Target, a response regulator from Eubacteriales: MYCIAILTDQEQEGQNCAEYIRNYCTEKKVFPLIEIYQNQEQFFGRIRKTVPAVVFLALPGVSGLNAAEHLRSLYPKCGIIWCSDLDFSLHAFRMRIEYFFMKPVEEQKIKEGLSIWFERRNVI

Starting nanobody: QLQLVESGGGLVQAGGSLRLSCTASGSYVYMGWFRQGPGKEREFVAVIDSSSGSTYYVDSVKGRFTISRDNAKNTLYLQMNSLKSEDTAVYYCAAVRNRYEISKYWGKGTRVTVSS

Folding the sequences together gives this model.
């Protein structure tokens, strides 16, 4: 069993992301633990013990960039699907981010990001 | 569907040079190189932005490596000069087709071994 974590600053966005992730995972017959975080400090404190397989990162602006950099630096094997209100596409490329897209969060974008992650792992 | 085919890897002595090539099918907004040393994660090496022509490098290769592109052949190059043993890795070409949705396509890699 593996964990998919969601890091966002908006409660409803987190709930929507979790629903979209569950829909995709149910379709693929996988059942990860899905955890939602709205506090970056709590998130990093918690994942030290159990690193997620993939993080859906939806913190806006520079907070999102800093979180992505921290994740890539501290946990290089952890996958990152990154949604931002700013165009960090070049940063996403350089950091080997699995999938980056501009807000708003949409189910099709989440499915595409997860599809890329599973293909990379050769799970499909 | 985007296909990336790397070539040009091989064995070279420290201080030597090597030129990697990557032929792509279709168009892209970013194309670049990553490398993976033994027991390490893939790391960024260099990228070119197709629209601006701007290039970016990881610090460890600045001044030694040059990324360039031949649009007529749809081919990306990485000129590697003053090679060091720490440059030993499998080098991967990567490309992105859409600036607003960054999903990378990867080649299968080409091996570079730098002997002392």
């Amino acid at each position: 069993m593996y964990c998919i974590a969601i890091l966002t600053d908006q409660e409803q966005e987190g709930q929507n992301c979790a629903e979209y992730i569950r829909n995709y995972c149910t379709e693929k017959k996988v059942f990860p633990l899905i955890e939602i975080y709205q506090n970056q400090e709590q998130f990093f404190g918690r994942i030290r013990k159990t690193v997620p397989a993939v993080v859906f990162l939806a913190l806006p602006g520079v907070s999102g960039l800093n979180a992505a950099e921290h994740l890539r630096s501290l946990y290089p094997k952890c996958g990152i699907i990154w949604c931002s209100d700013l165009d960090f596409s070049l940063h996403a490329f350089r950091m080997r981010i699995e999938y980056f897209f501009m807000k708003p969060v949409e189910e099709q974008k989440i499915k595409e990001g997860l599809s890329i992650w599973f293909e990379r792992r050769n799970v499909i | 569907q985007l296909q990336l085919v790397e070539s040009g890897g091989g064995l070279v002595q420290a201080g030597g040079s090597l030129r990697l090539s990557c032929t792509a099918s279709g168009s892209y907004v970013y194309m670049g190189w990553f490398r993976q040393g033994p027991g390490k994660e893939r790391e960024f090496v260099a990228v070119i932005d197709s629209s601006s022509g701007s290039t970016y490098y990881v610090d460890s290769v600045k001044g030694r490596f040059t990324i360039s592109r031949d649009n007529a052949k749809n081919t990306l190059y990485l000129q590697m000069n003053s090679l060091k043993s720490e440059d030993t890795a499998v080098y991967y070409c990567a490309a992105v087709r859409n600036r607003y949705e960054i999903s990378k396509y990867w080649g299968k890699g080409t091996r570079v071994t730098v002997s002392s």

The site centred on a target helix bearing S89, L90 and F93, beside a strand running from Y99 to M102. Binder Y30, F34, F44, V47, A94, V96 and K104 surrounded target F93, while the binder's CDR3 loop made a backbone hydrogen bond to the strand. Numbering is sequential along each chain and follows no antibody scheme. All structures and binding changes were computed, not measured.

## Round 1: Y100→R

With Y100→R in CDR3, binding was expected to increase over the starting design. The tyrosine had only grazed the target strand, whereas arginine lay against target M102 and formed a backbone-to-backbone hydrogen bond with it. Binder W106 lost contact with target R96. The variant became the parent sequence, the base for further replacements.

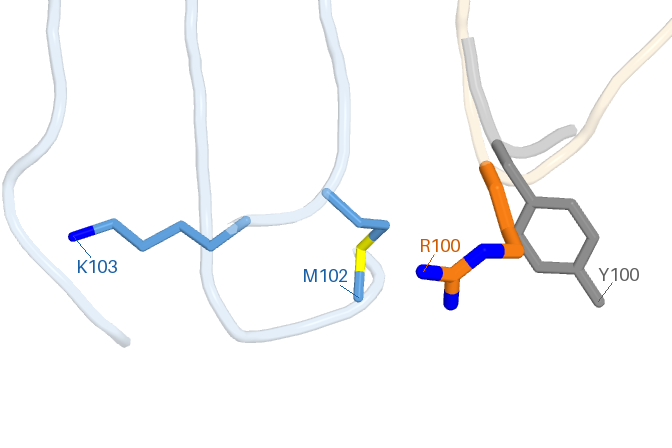
Y100→R near target M102 and K103, with the old side chain gray, the new one orange and target residues blue. Here and below, any dashes link polar atoms that lie close in one sampled model; only those that persist from model to model count as bonds in the text.

## Round 2: V96→I/R100→K

Once V96→I/R100→K was made, the predicted interaction was severely undermined. Binder residue 96 still touched target F93, and residue 100 kept its bond to target M102. Elsewhere, binder F44 left target F93, binder S103 left target Y99, and binder E101 approached the like-charged target E112. These shifts may explain the loss, but neither replacement could be blamed individually. Both were dropped.

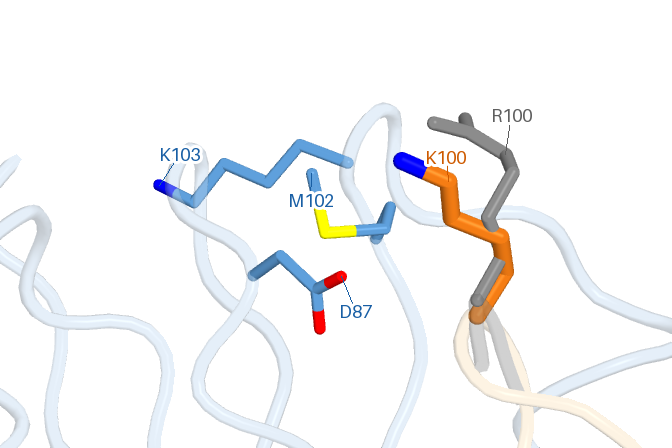
R100→K near target D87, M102 and K103.

## Round 3: E101→I

Against the parent sequence, E101→I roughly tied on predicted affinity. Glutamate had formed a hydrogen bond to target Y99 and a salt bridge to target K109; isoleucine instead rested against target Y99, E112 and I116. Binder R99 gained a salt bridge to target D87, while binder R100 released target M102. Gains and losses apparently balanced, and E101 stayed.

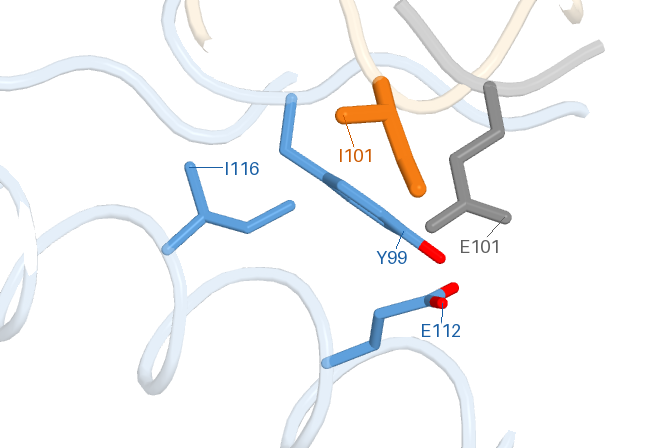
E101→I near target Y99, E112 and I116, with the old binder laid onto the new pose.

## Round 4: R99→W/I102→L

With R99→W/I102→L, binding was expected to fall far below that of the parent sequence. Leucine reproduced isoleucine's contacts, but tryptophan hardly reached target D87, where arginine had rested. Binder E101 again neared target E112. Losing a positive charge beside an aspartate may have hurt, although the replacements were not tested separately. Neither was kept.

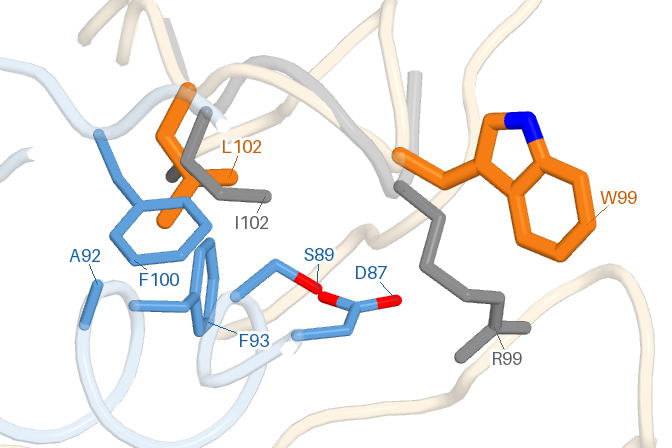
R99→W/I102→L near target D87, S89, A92, F93 and F100.

## Round 5: G32→E

Once G32→E was made, the modelled interaction was greatly weakened. Glycine, just past CDR1, had sat at the fringe of target F93. Glutamate found no stable partner, and the binder adopted a different pose. There was probably little room for a large side chain here, so glycine remained.

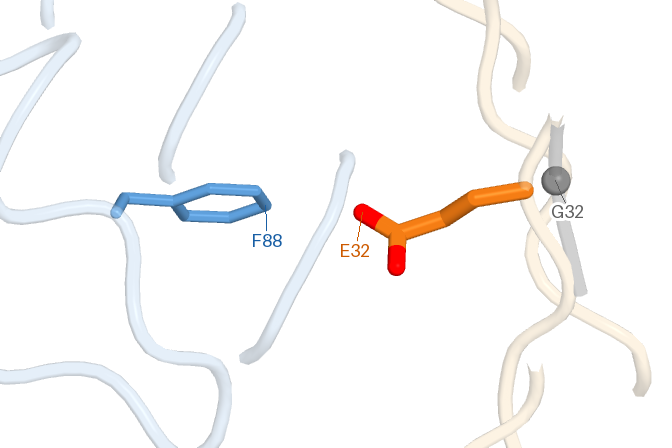
G32→E with target F88, the old binder laid onto the new pose.

## Round 6: I102→M/S103→R

Against the parent sequence, I102→M/S103→R won on predicted affinity. Flexible methionine kept isoleucine's contacts with target S89, A92 and F100, including the backbone bond to F100, and also reached target F93 and I97. Serine had touched only target Y99; arginine added target I116 and a salt bridge to target E112. Binder E101 lost its salt bridge to target K109. Fuller packing, the new charge pair or both may have helped, and the replacements were carried forward together.

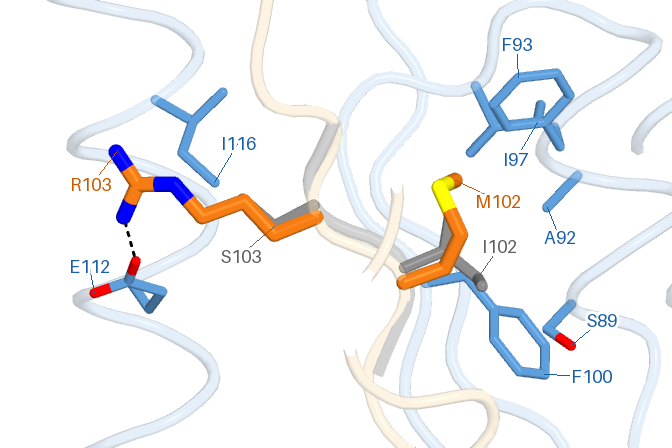
I102→M/S103→R near target F93, I97, F100, E112 and I116.

## Round 7: R100→I

With R100→I, binding was expected to decrease relative to the parent sequence. The backbone bond and packing with target M102 survived, but other contacts slipped, including binder M102 against target I97 and binder V47 against target L90. A branched, nonpolar side chain may have suited this part of the loop poorly. Arginine was retained.

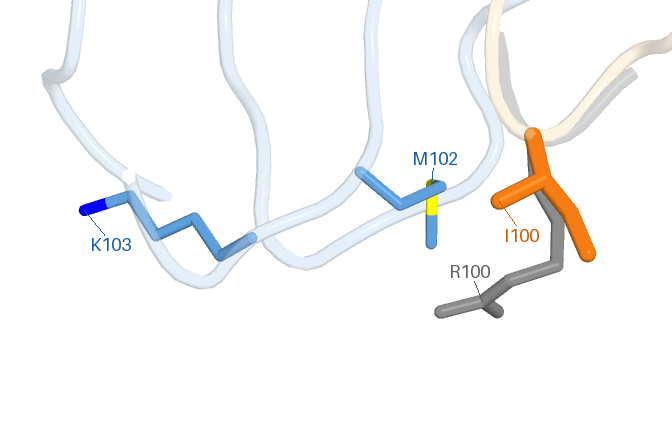
R100→I near target M102 and K103.

## Round 8: G32→F/A94→W

Once G32→F/A94→W was made, the predicted interaction was badly undermined. Binder A94, at the base of CDR3, had touched target F93, with binder G32 nearby. The variant could not be placed reliably, so its contacts were unknown. Two bulky rings plausibly crowded the space for target F93, and the pair was discarded.

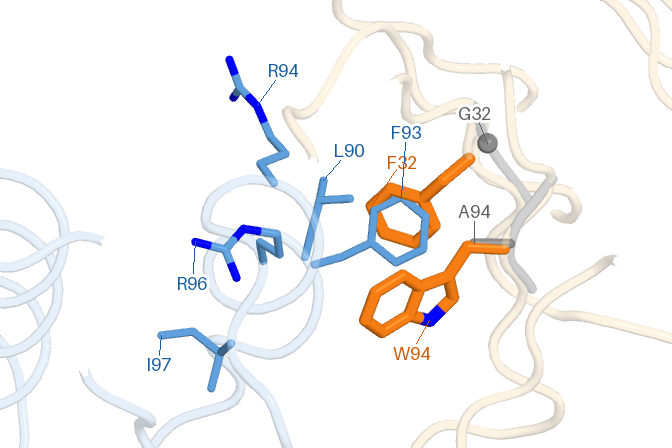
G32→F/A94→W laid onto the earlier design's pose, near target L90, F93 and R96.

## Round 9: K104→F

Against the parent sequence, K104→F came out ahead on predicted affinity. Lysine, late in CDR3, had touched target F93 and hydrogen-bonded to the backbone of target I97. Phenylalanine gave up that bond but lay against both F93 and R96 of the target. Target R96 also gained a salt bridge from binder E41 and contact with binder W106. Nonpolar packing seemed worth more here than the hydrogen bond, and F104 entered the parent sequence.

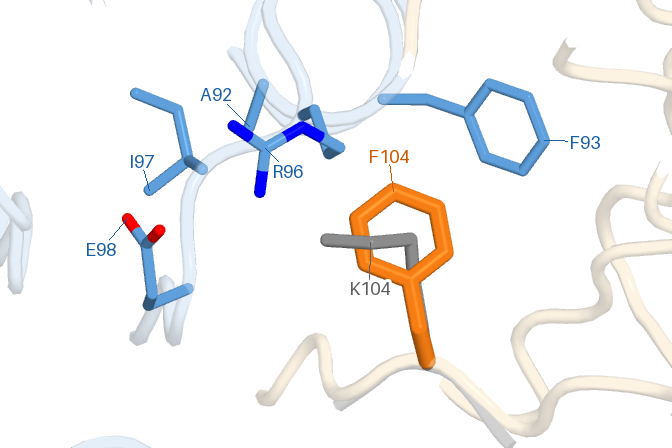
K104→F near target F93, R96 and I97.

## Round 10: R100→S

With R100→S, binding was expected to stay about level with the parent sequence. Serine made the same backbone bond and contact with target M102, suggesting that arginine's length and charge were dispensable. The parent sequence was unchanged.

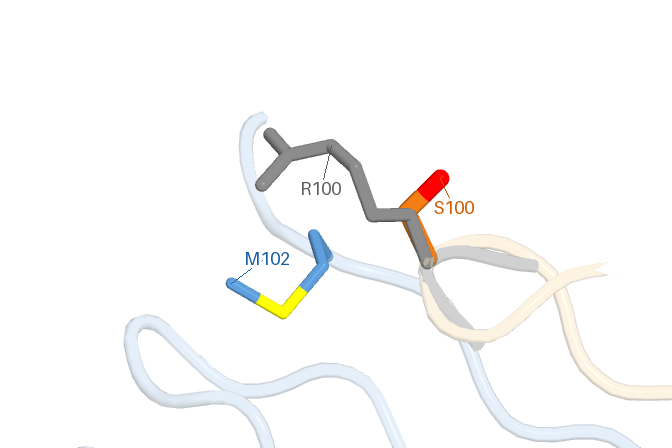
R100→S beside target M102.

## Round 11: R99→H

Once R99→H was made, the modelled interaction was essentially preserved. Histidine leaned on target D87 as arginine had, and added a backbone hydrogen bond to target S89. Binder E101 regained its salt bridge to target K109. The extra contacts brought no clear benefit, and R99 stayed.

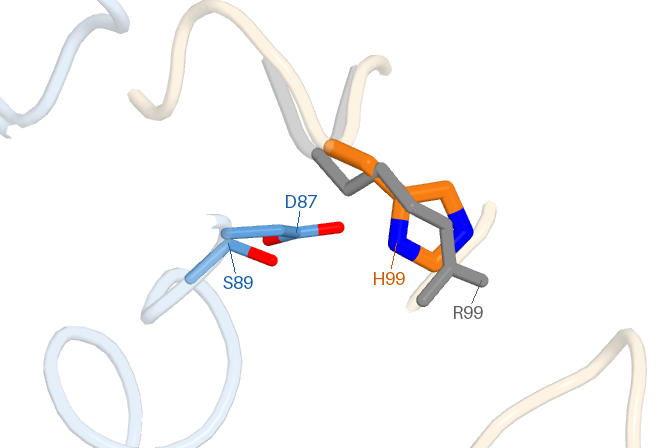
R99→H near target D87 and S89.

## Round 12: V47→I

Against the parent sequence, V47→I roughly tied on computed affinity. This framework residue had touched target F93, and the larger isoleucine also reached target L90. Binder Y30, however, lost its hydrogen bond to the backbone of that leucine, perhaps cancelling the gain. Valine was kept.

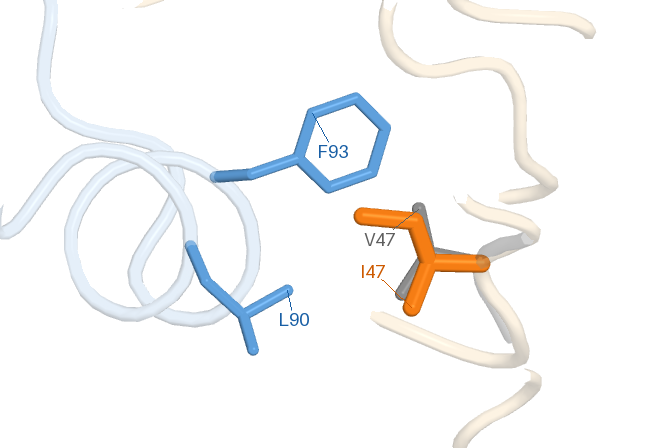
V47→I near target L90 and F93.

## Round 13: R97→Q/E101→T

With R97→Q/E101→T, binding was expected to remain near that of the parent sequence. Binder residue 97 had no lasting target contact in either form. Threonine still touched target Y99, F101 and K109, but lacked glutamate's hydrogen bond to Y99. Binder R103 also lost its salt bridge to target E112, so neither polar link appeared essential in this variant. The pair was not adopted.

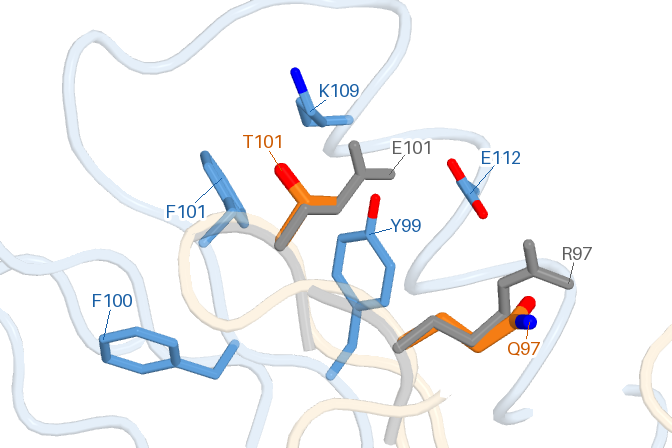
R97→Q/E101→T with target Y99, F101, K109 and E112.

## Round 14: A94→D/R100→Y

Once A94→D/R100→Y was made, the predicted interaction was weakened. Aspartate, like alanine in the parent sequence, only brushed target F93, and binder E41 lost its salt bridge to target R96. Tyrosine now kept the backbone bond to target M102, so that bond did not require arginine. A charge near the nonpolar cluster, the return of tyrosine or both may have been costly. Neither was kept.

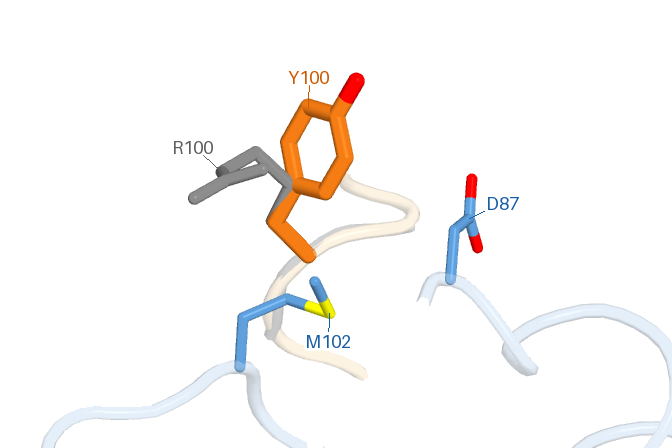
R100→Y near target D87 and M102.

## Round 15: V47→Y/F104→I

Against the parent sequence, V47→Y/F104→I was about even on predicted affinity. Both positions still touched target F93; tyrosine added target L90, while isoleucine gave up target R96. The replacements may have offset each other or each mattered little, and the parent sequence stood.

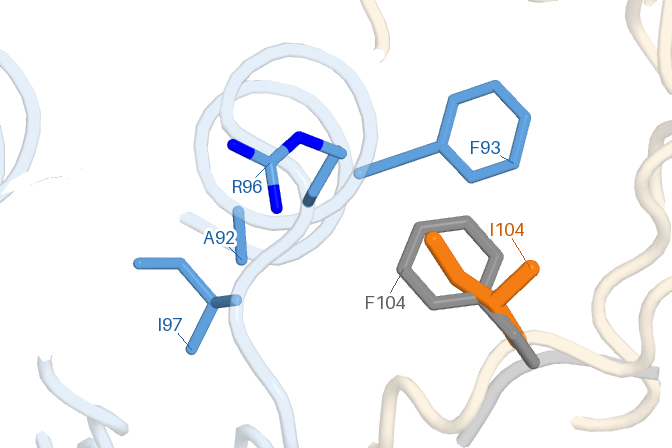
F104→I near target A92, F93, R96 and I97.

## Round 16: V47→L/F104→K

With V47→L/F104→K, binding was expected to decrease relative to the parent sequence. Leucine reached target L90 and R94 as well as F93. Lysine restored the hydrogen bond to target I97, but binder W106 left target R96. Round 9 suggested that losing phenylalanine was the likelier cause, though leucine's effect was not isolated. Both were dropped.

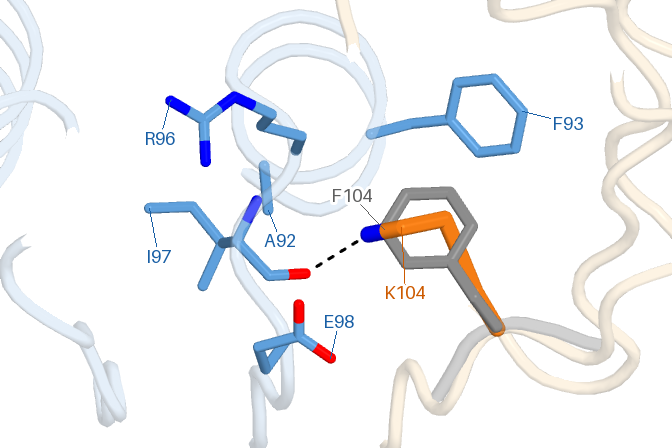
F104→K near target F93, R96, I97 and E98.

## The design and its target

The best design carried Y100→R/I102→M/S103→R/K104→F. It was predicted to bind far better than the start, with a confidently modelled interface.

Final sequence: QLQLVESGGGLVQAGGSLRLSCTASGSYVYMGWFRQGPGKEREFVAVIDSSSGSTYYVDSVKGRFTISRDNAKNTLYLQMNSLKSEDTAVYYCAAVRNRREMRFYWGKGTRVTVSS

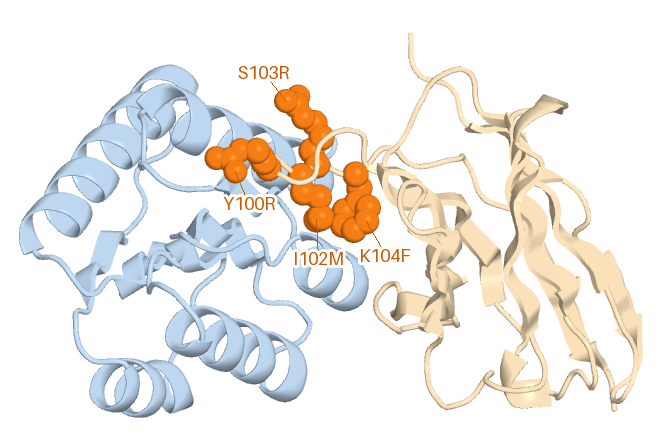
The whole final complex, with the target pale blue, the binder pale orange and side chains that differ from the start as orange spheres.

The predictions favored a largely nonpolar enclosure for target F93, built from binder Y30, F34, F44, V47, V96, M102 and F104. Phenylalanine was preferred to lysine at binder position 104, while enlarging residue 47 brought no clear gain. Alongside, target R96 was held by binder F34, F104 and W106, with a salt bridge from binder E41.

Along the target strand, the favored design made backbone bonds from binder positions 100 and 102. Position 100 did best with polar arginine or serine, and less well with isoleucine or tyrosine. Methionine at 102 was favored together with arginine at 103, which faced target E112. Binder positions 99 and 101 were more permissive, accepting histidine and isoleucine respectively.

The predictions argued against bulk or charge at binder positions 32 and 94, although 94 was changed only in pairs. They also argued against assuming that conservative replacements are safe, since V96→I/R100→K sharply lowered predicted binding.